The starting design was a nanobody set against the pyridoxamine 5'-phosphate oxidase N-terminal domain-containing protein of an unclassified Candidatus Saccharibacteria organism. All structures and binding outcomes here were computed, and none has experimental support. Residues are numbered sequentially along each chain, without an antibody numbering scheme.

Target sequence: MNEHIQNVLKNNALLVLSTICDDGAPWGTPVHFAYDEKYLYWFSFDNSTHSTNITRDGRVFITVFSTTQNPTAKEDRSALYISTHAQALEGEDAVVAQDIFADRVSGERKLGEGAHMYRAAIGTLNEEKSDGQRYYLRSSGQ

Starting nanobody: DVQLQASGGGSVQAGGSLRLSCVASQNNLFSYIAGWYRQVPGSQRERVALIAGGYMWYAGSVEGRFTISRDNAKNSIYLQMNNLKPEDSAVYYCRARNSKTYWGQGTQVTVSS

Here is the predicted structure of the unmutated complex.
């Protein structure tokens, strides 16, 4: 994974998850997240608006950006722009996602009580659209 | 106060088997997320196998060779390791995660060619 992308993921606690409502309108939800080399992970109740939207249509747009008060370094103003697909996790995929999430985000999250771990692929960097501050990534996979 | 005691490590030739055990000093310590991790000196601990809610997860490098199991009556988890390879040599740690995270002391596994 690109060093700059890793720094944005490491230094920021929230992603903003943009989902598609039933009427086609955008819906934006900040969520705490964890990550590995391939995926972003978050926990959500299934009846939340963003989770209902994902169940209907898995296409999402994800942003991760710095909100620091003193952005003195270029990395502090860097952002990820990720076009990808989100899905609720079941079985063994949910188990590993829970463990990865728990390493980064405090608090116990129990699966199977109207709640799931979700993931979205980080995807591939588009170097032609990206610069030293804006990193555009795309995954068509599910 | 709360203790996880790992055991069952040792030396074995490639292709051999070992069974690790981890016993908790309190009931229900393995009720949420439980698992085995391993560490080679100079590297970070890596996830090997996890068990939660009746489901299991395995690292790709051990899938099909290792099996995690849980016995709540004995407050224990196990790791059956078959067809061991030299790359599996490491200190193996058990972990219980609930409201807090608890680590076992580790047990050495050494696999020779």
């Amino acid at each position: 994974m690109n060093e700059h992308i890793q720094n944005v993921l490491k230094n920021n606690a929230l992603l903003v998850l943009s989902t598609i409502c039933d009427d086609g309108a955008p819906w934006g939800t900040p969520v705490h997240f964890a990550y590995d080399e391939k995926y972003l992970y978050w926990f959500s109740f299934d009846n939340s608006t963003h989770s209902t939207n994902i169940t209907r249509d898995g296409r999402v747009f994800i942003t991760v950006f710095s909100t620091t008060q003193n952005p003195t370094a270029k990395e502090d103003r860097s952002a990820l722009y990720i076009s990808t697909h989100a899905q609720a996790l079941e079985g063994e995929d949910a188990v590993v996602a829970q463990d990865i999430f728990a390493d980064r985000v405090s608090g116990e999250r129990k699966l199977g009580e109207g709640a799931h771990m979700y993931r979205a692929a980080i995807g591939t960097l588009n170097e032609e659209k990206s610069d030293g501050q804006r990193y555009y990534l795309r995954s068509s996979g599910q | 106060d709360v203790q996880l005691q790992a055991s069952g490590g040792g030396s074995v030739q490639a292709g051999g088997s070992l069974r690790l055990s981890c016993v908790a000093s309190q009931n229900n310590l393995f009720s949420y997320i439980a698992g085995w991790y391993r560490q080679v000196p100079g590297s970070q601990r890596e996830r090997v196998a996890l068990i939660a809610g009746g489901y299991m997860w395995y690292a790709g490098s051990v899938e099909g060779r290792f099996t995690i199991s849980r016995d709540n009556a004995k407050n224990s988890i196990y790791l059956q390791m078959n067809n061991l390879k030299p790359e599996d040599s490491a200190v193996y740690y058990c972990r219980a995660r609930n409201s807090k995270t608890y680590w076992g002391q580790g047990t050495q596994v050494t696999v020779s060619s």

The nanobody sat mainly on a helical stretch of the target, from Glu92 to Asp103, that mixes valines with acidic residues. In CDR1, Tyr32 hydrogen-bonded to the target's Gln98 and the backbone of its Arg109, lying along Glu108 to Lys110, while Ile33 rested on the target's Gln98 and Asp99. In CDR2, Leu50, Ala52 and Trp57 covered the area around the target's Val95 and Val96, and Tyr55 touched its Gly91.

The binder's framework Arg47 and CDR3 Arg95 and Arg97 each formed salt bridges with the target's Asp99 and Asp103. Also in the framework, Tyr37 hydrogen-bonded to that same Asp99, and Glu63 lay near a like charge, the target's Glu92.

With I33V in place, the target was predicted to be engaged less well than by the starting design. Valine still met the target's Gln98 and Asp99, but binder Tyr32 lost its hydrogen bond to Gln98, Arg47 its salt bridge to Asp103, and Ala52 its contact with Val95. Removing a single methyl group apparently unsettled the surrounding fit. The starting sequence remained the working design.

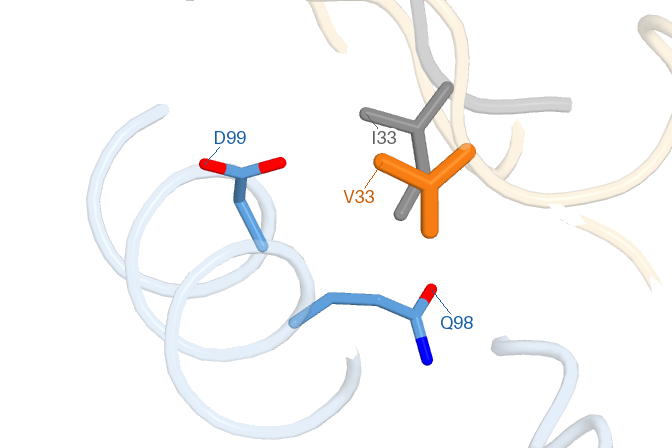
I33V beside the target's Gln98 and Asp99, with the old side chain in gray, the new one in orange and target residues in blue. Each close-up shows one of several predicted models, with close polar atoms joined by dashes; the text goes by what most predictions agree on, which may be fewer bonds.

Introduced into the working design, I33V+Y55L produced a predicted loss in binding. Val33 kept the same partners as isoleucine, and in CDR2 Leu55 lay against the target's Val95, where tyrosine had touched Gly91. The binder's Tyr32 again lost its bond to Gln98, and Ala52 its contact with Val95. The new hydrophobic contact did not rescue a mutant carrying Val33, and both replacements were dropped.

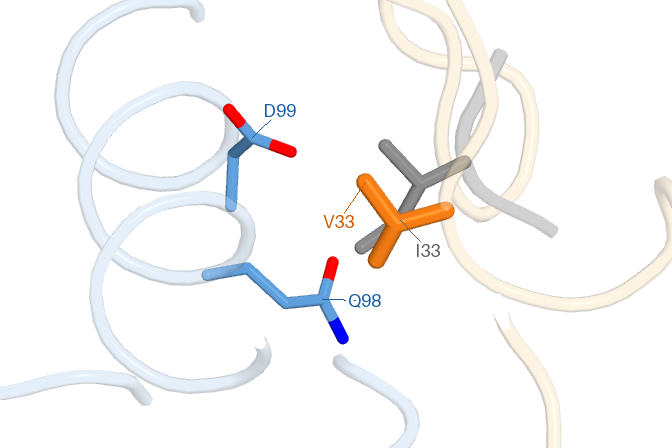
The I33V replacement of I33V+Y55L, with the target's Gln98 and Asp99.

For I33D, the predicted binding outlook was strongly negative. No reliable pose emerged for the mutant. Isoleucine had rested on the target's Gln98 and Asp99, so aspartate probably both removed useful nonpolar surface and brought a negative charge up against an acidic residue.

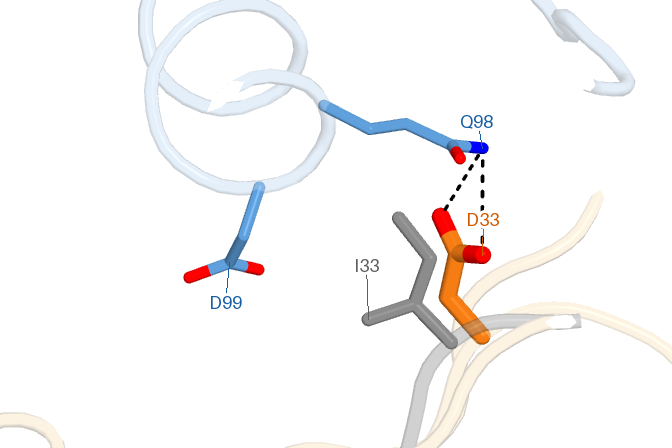
I33D with the target's Gln98 and Asp99.

With Y32L, the modelled hold of the binder on the target tightened. Leucine gave up the tyrosine's contacts with the target's Gln98 and Glu108 to Lys110, settling on Val95 as the pose shifted. Binder Ile33 moved off Gln98 onto Val95 and Val96, Tyr37 switched its hydrogen bond from Asp99 to Asp103, and Arg47 stopped lying against Asp99. The gain plausibly came from seating CDR1's nonpolar side chains on the target's valines. This mutant became the working design.

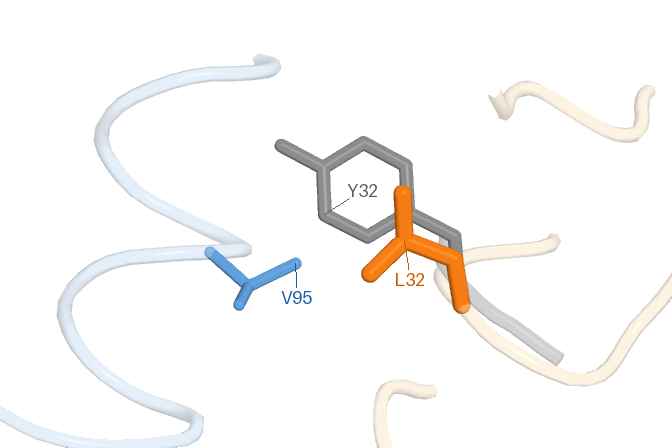
Y32L near the target's Val95, with the old binder laid onto the new pose.

With L32G+A52E in place, the target was engaged less well in the prediction than by the working design. Gly32 made no lasting contact, while Glu52 touched the target's Val95 as alanine had. The pose slid back toward the starting arrangement, with binder Ile33 leaving the valines for Gln98 and Tyr37 returning to Asp99. Either the missing leucine or the added acid near an acidic helix could have been responsible, and neither replacement was kept.

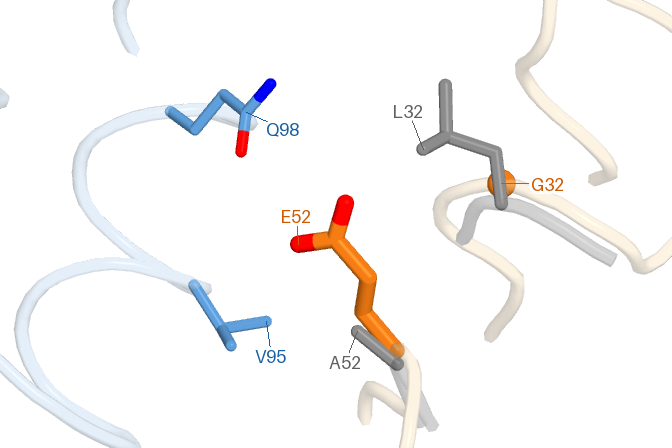
L32G+A52E with the target's Val95 and Gln98, the old binder laid onto the new pose.

Introduced into the working design, R95Y produced a large loss in predicted binding. The mutant could not be placed on the target with confidence. In CDR3, Arg95 had bridged the target's Asp99 and Asp103, which lie about one helical turn apart. Tyrosine is long and can donate a hydrogen bond, but it lacks the positive charge that this pair seems to need.

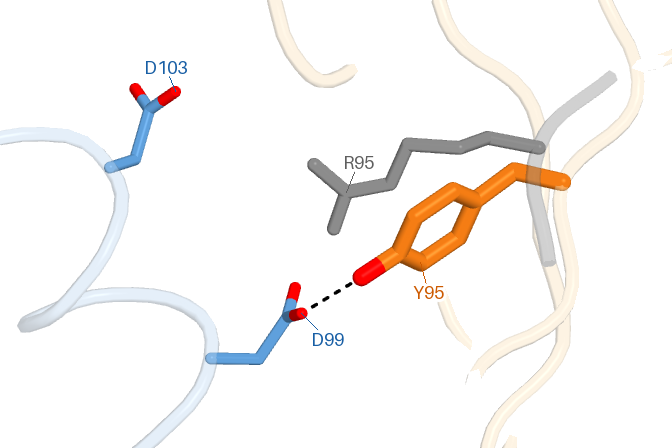
R95Y with the target's Asp99 and Asp103.

The computed binding outlook for G54K+Y55Q was strongly positive. In CDR2, Gly54 had only grazed the target's Glu92, and Tyr55 had by now come to lie on Glu92, Asp93 and Val96. Both new residues hydrogen-bonded to Glu92 through their own backbones. Gln55 also rested against Glu92 and hydrogen-bonded to Asp93, and binder Leu50 gained contact with the target's Ile100.

Hydrogen-bond donors probably suit this acidic end of the helix better than an aromatic ring does. Lysine's charge may have helped, although it formed no salt bridge. Neither replacement was tested alone, so the credit belongs to the pair, which joined Leu32 in the working design.

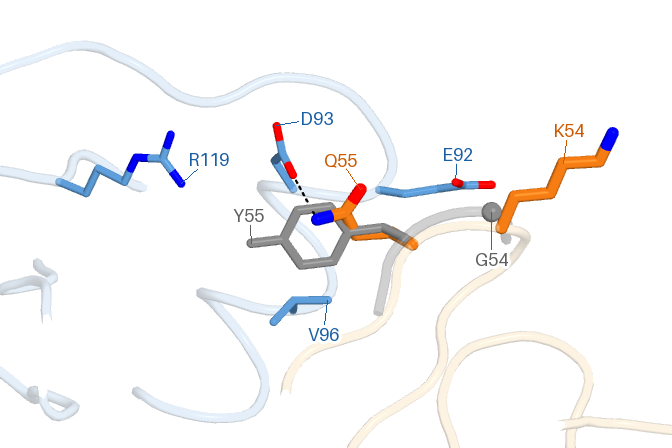
G54K+Y55Q with the target's Glu92, Asp93, Val96 and Arg119.

With I33V+M56K, the predicted hold on the target loosened. Val33 kept contact with the target's Asp99 but no longer reached Val95 or Val96. Position 56 in CDR2 had no stable partner as either methionine or lysine. The shortened residue 33 was the likelier cause, given the earlier result for I33V alone, and the pair was not retained.

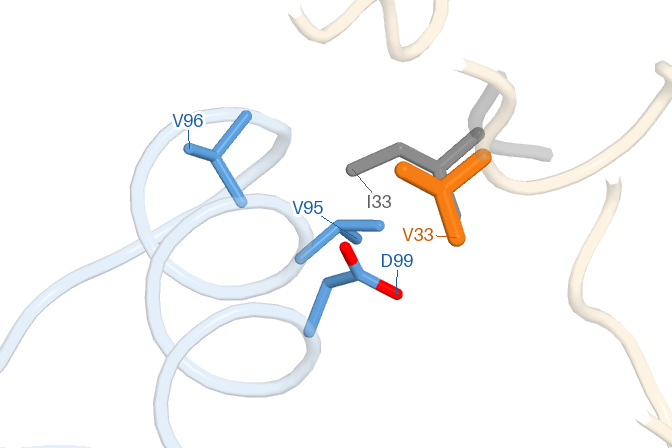
The I33V replacement of I33V+M56K, with the target's Val95, Val96 and Asp99.

With R95T in place, the target was predicted to be engaged far less well than by the working design. The short, neutral threonine lost the salt bridges to the target's Asp99 and Asp103, found no steady partner, and left the nanobody in a different pose. Together with the tyrosine mutant, this suggested that the binder's Arg95 anchors the whole arrangement.

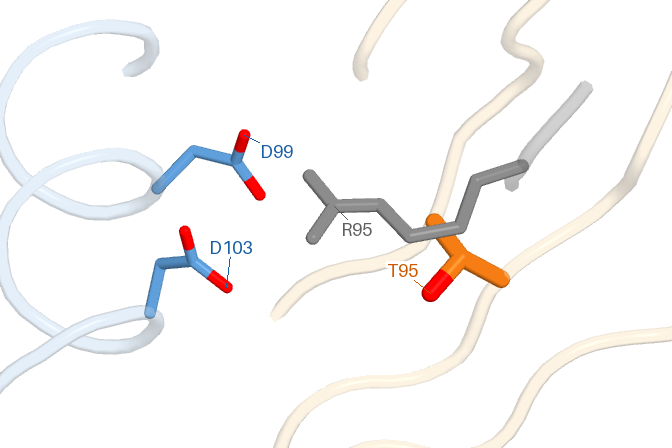
R95T with the target's Asp99 and Asp103.

Introduced into the working design, L32R produced a gain in modelled binding. Arginine preserved leucine's contact with the target's Val95 and added a hydrogen bond to Gln98. Its nonpolar stem and polar tip appear well matched to a spot where a valine neighbors an amide. Arg32 was carried forward alongside Lys54 and Gln55.

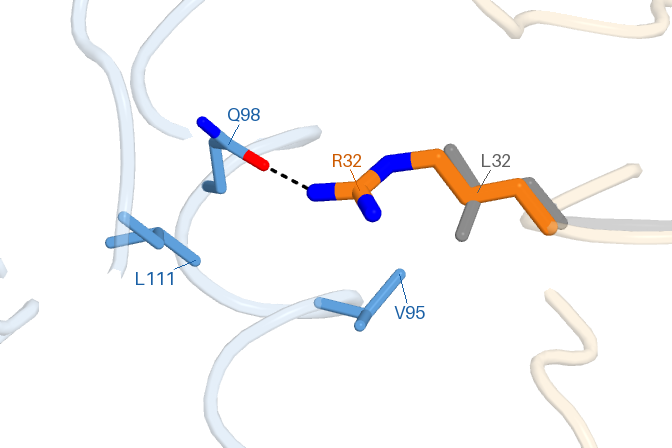
L32R with the target's Val95, Gln98 and Leu111.

For R97K, the binding outlook was predicted to be negative. In CDR3, Arg97 had lain against the target's Asp99, hydrogen-bonded to its backbone, and formed salt bridges with both Asp99 and Asp103. Lysine retained only the salt bridge to Asp99. Charge alone was apparently insufficient, since arginine's broad guanidinium group can serve several acceptors at once more readily than lysine's amine.

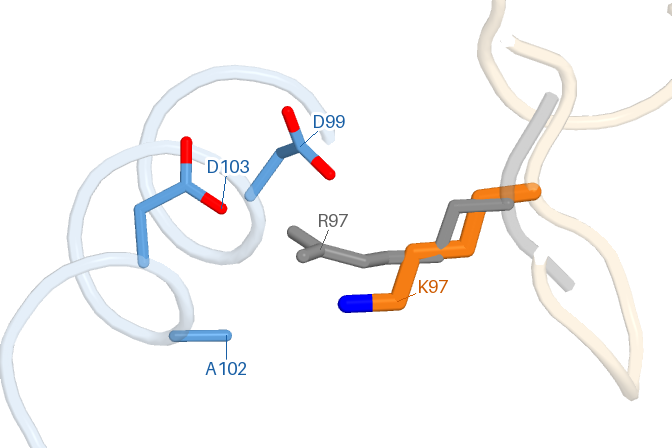
R97K with the target's Asp99, Ala102 and Asp103.

With I33N, the computed hold on the target loosened sharply. Asparagine hydrogen-bonded to the target's Gln98 but gave up isoleucine's contacts with Val95, Val96 and Asp99. The pose shifted: binder Arg32 left Val95 and Gln98 for a salt bridge with Glu108, and Tyr37 went from Asp103 back to Asp99. The new polar bonds seemingly could not make up for lost packing on the valines.

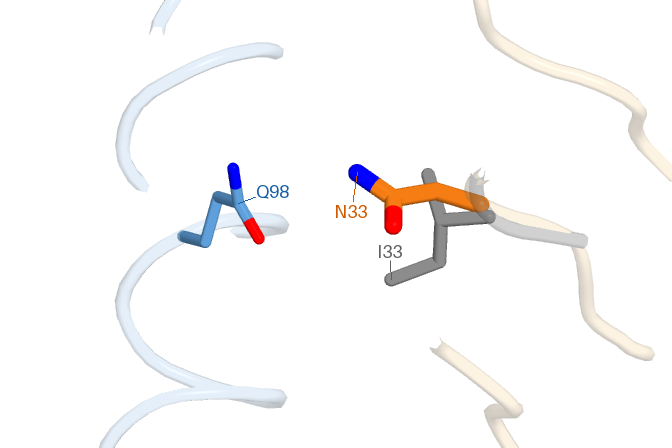
I33N near the target's Gln98, with the old binder laid onto the new pose.

With G53R in place, predicted engagement of the target was far worse than with the working design. Like glycine, arginine only brushed the target's Glu92, making no salt bridge, and the neighboring binder Ala52 lost contact with Val95. So small a change in contacts does not explain so large a drop. CDR2 may depend on a backbone conformation here that glycine adopts most easily.

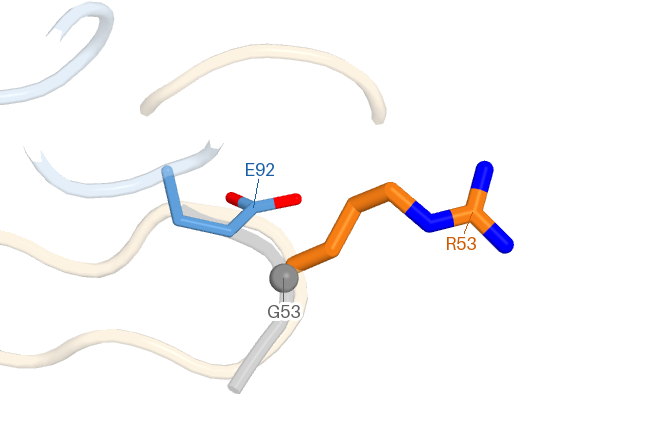
G53R with the target's Glu92.

Introduced into the working design, I33K produced a large predicted loss in binding. Lysine lay against the target's Gln98, away from Val95, Val96 and Asp99. As the pose shifted, binder Arg32 lost Val95 and Gln98, Tyr37 reverted to Asp99, and Arg47 came to rest on Asp99 and bond to its backbone. Even on this acidic helix, a positive charge seemed a poor substitute for a nonpolar side chain facing the valines.

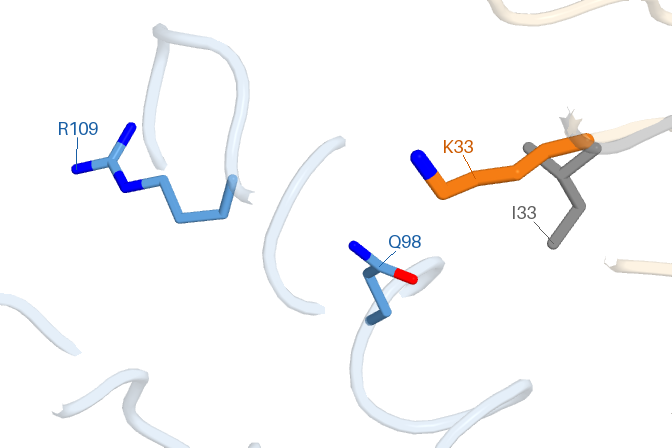
I33K with the target's Gln98 and Arg109, the old binder laid onto the new pose.

The modelled binding outlook for R32I was strongly negative. Isoleucine kept neither of arginine's contacts, with the target's Val95 and Gln98, and touched Glu108 instead. The pose moved, taking binder Ile33 off the valines and Tyr37 back to Asp99. Since leucine had reached Val95 from this position, shape probably mattered: isoleucine branches close to the backbone, which may prevent the same approach.

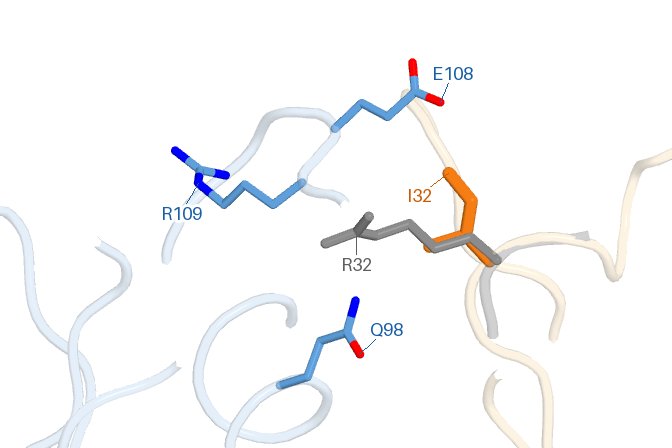
R32I with the target's Gln98, Glu108 and Arg109, the old binder laid onto the new pose.

With R97P, the predicted hold on the target loosened greatly. The mutant yielded no trustworthy pose. Proline can supply none of arginine's polar bonds to the target's Asp99 and Asp103, and its ring may also have distorted CDR3. The drop exceeded that for lysine, which had at least preserved the charge.

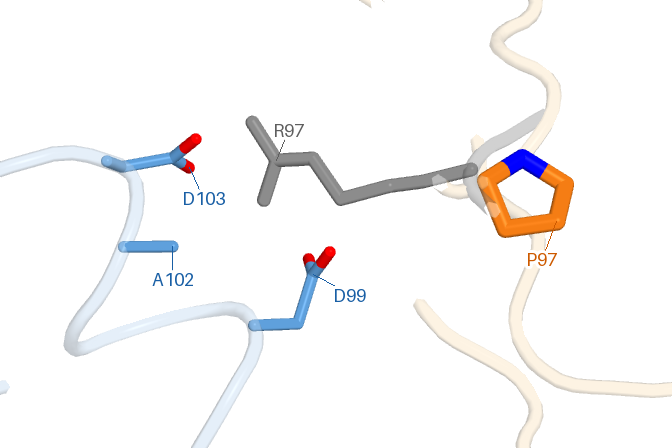
R97P with the target's Asp99, Ala102 and Asp103, the mutant laid onto the working design's pose.

With I33L in place, the target was predicted to be engaged far less well than by the working design. Leucine still touched the target's Val95 and Asp99 but missed Val96. Binder Tyr37 switched from Asp103 to Asp99, and Arg47 gained a salt bridge to Asp99, while Gln55 lost its bond to Asp93 and Arg97 its bond to the Asp99 backbone. An isomer of equal size thus disturbed distant contacts, suggesting that isoleucine's exact shape helps seat the binder.

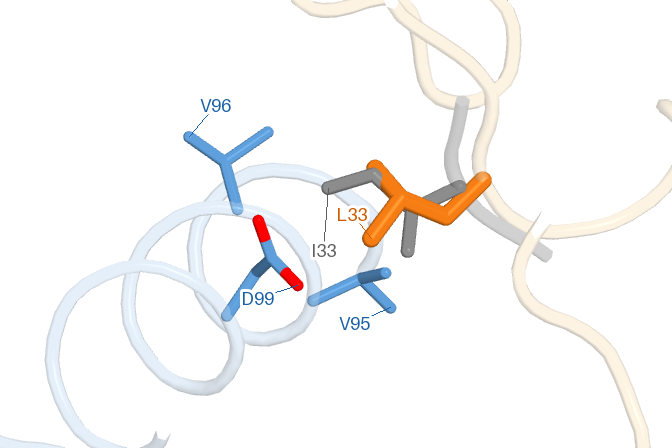
I33L with the target's Val95, Val96 and Asp99.

Introduced into the working design, G53N produced a large loss in computed binding. No dependable pose was found. Glycine had hardly touched the target's Glu92, so lost contacts offer little explanation. With arginine and asparagine both unfavorable, a need for glycine's small size or backbone freedom was the simplest inference.

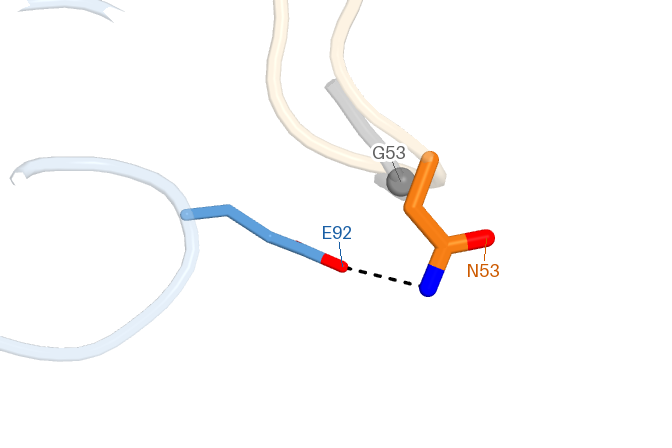
G53N with the target's Glu92.

The best design overall carried Y32R+G54K+Y55Q, with Arg32 reached by way of leucine. It was predicted to bind far better than the starting nanobody, and its interface was modelled with confidence.

Final nanobody: DVQLQASGGGSVQAGGSLRLSCVASQNNLFSRIAGWYRQVPGSQRERVALIAGKQMWYAGSVEGRFTISRDNAKNSIYLQMNNLKPEDSAVYYCRARNSKTYWGQGTQVTVSS

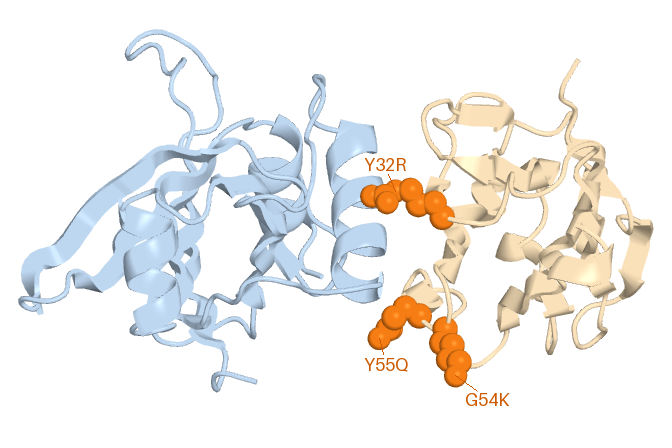
The whole final complex, with the target in pale blue, the binder in pale orange and the side chains that differ from the start as orange spheres.

In this complex the binder's Trp57 lay on the target's Val96, Ile100 and Asp36, hydrogen-bonding to Asp36. The framework also met that target loop, with the backbone of Gly60 bonded to the target's Glu37 and Glu63 paired with its Lys38. These binder positions were never varied, nor were Tyr37 and Arg47, which both engaged the target's Asp103.

The predictions favor a binder that matches each part of the target's helix in turn. At Asp99 and Asp103, they favor arginines at binder positions 95 and 97. Over Val95 and Val96, they favor isoleucine at 33, flanked at 32 by a side chain that can reach Val95, best of all an arginine that also bonds to Gln98. At Glu92 and Asp93, they favor hydrogen-bond donors from CDR2, supplied by Lys54 and Gln55 together, with glycine kept at 53.

They weigh against giving up either CDR3 arginine, adding a side chain at 53, placing isoleucine at 32, or making 33 polar, charged, shorter or differently branched. New polar contacts are not expected to pay if they come at the price of moving CDR1 off the target's valines.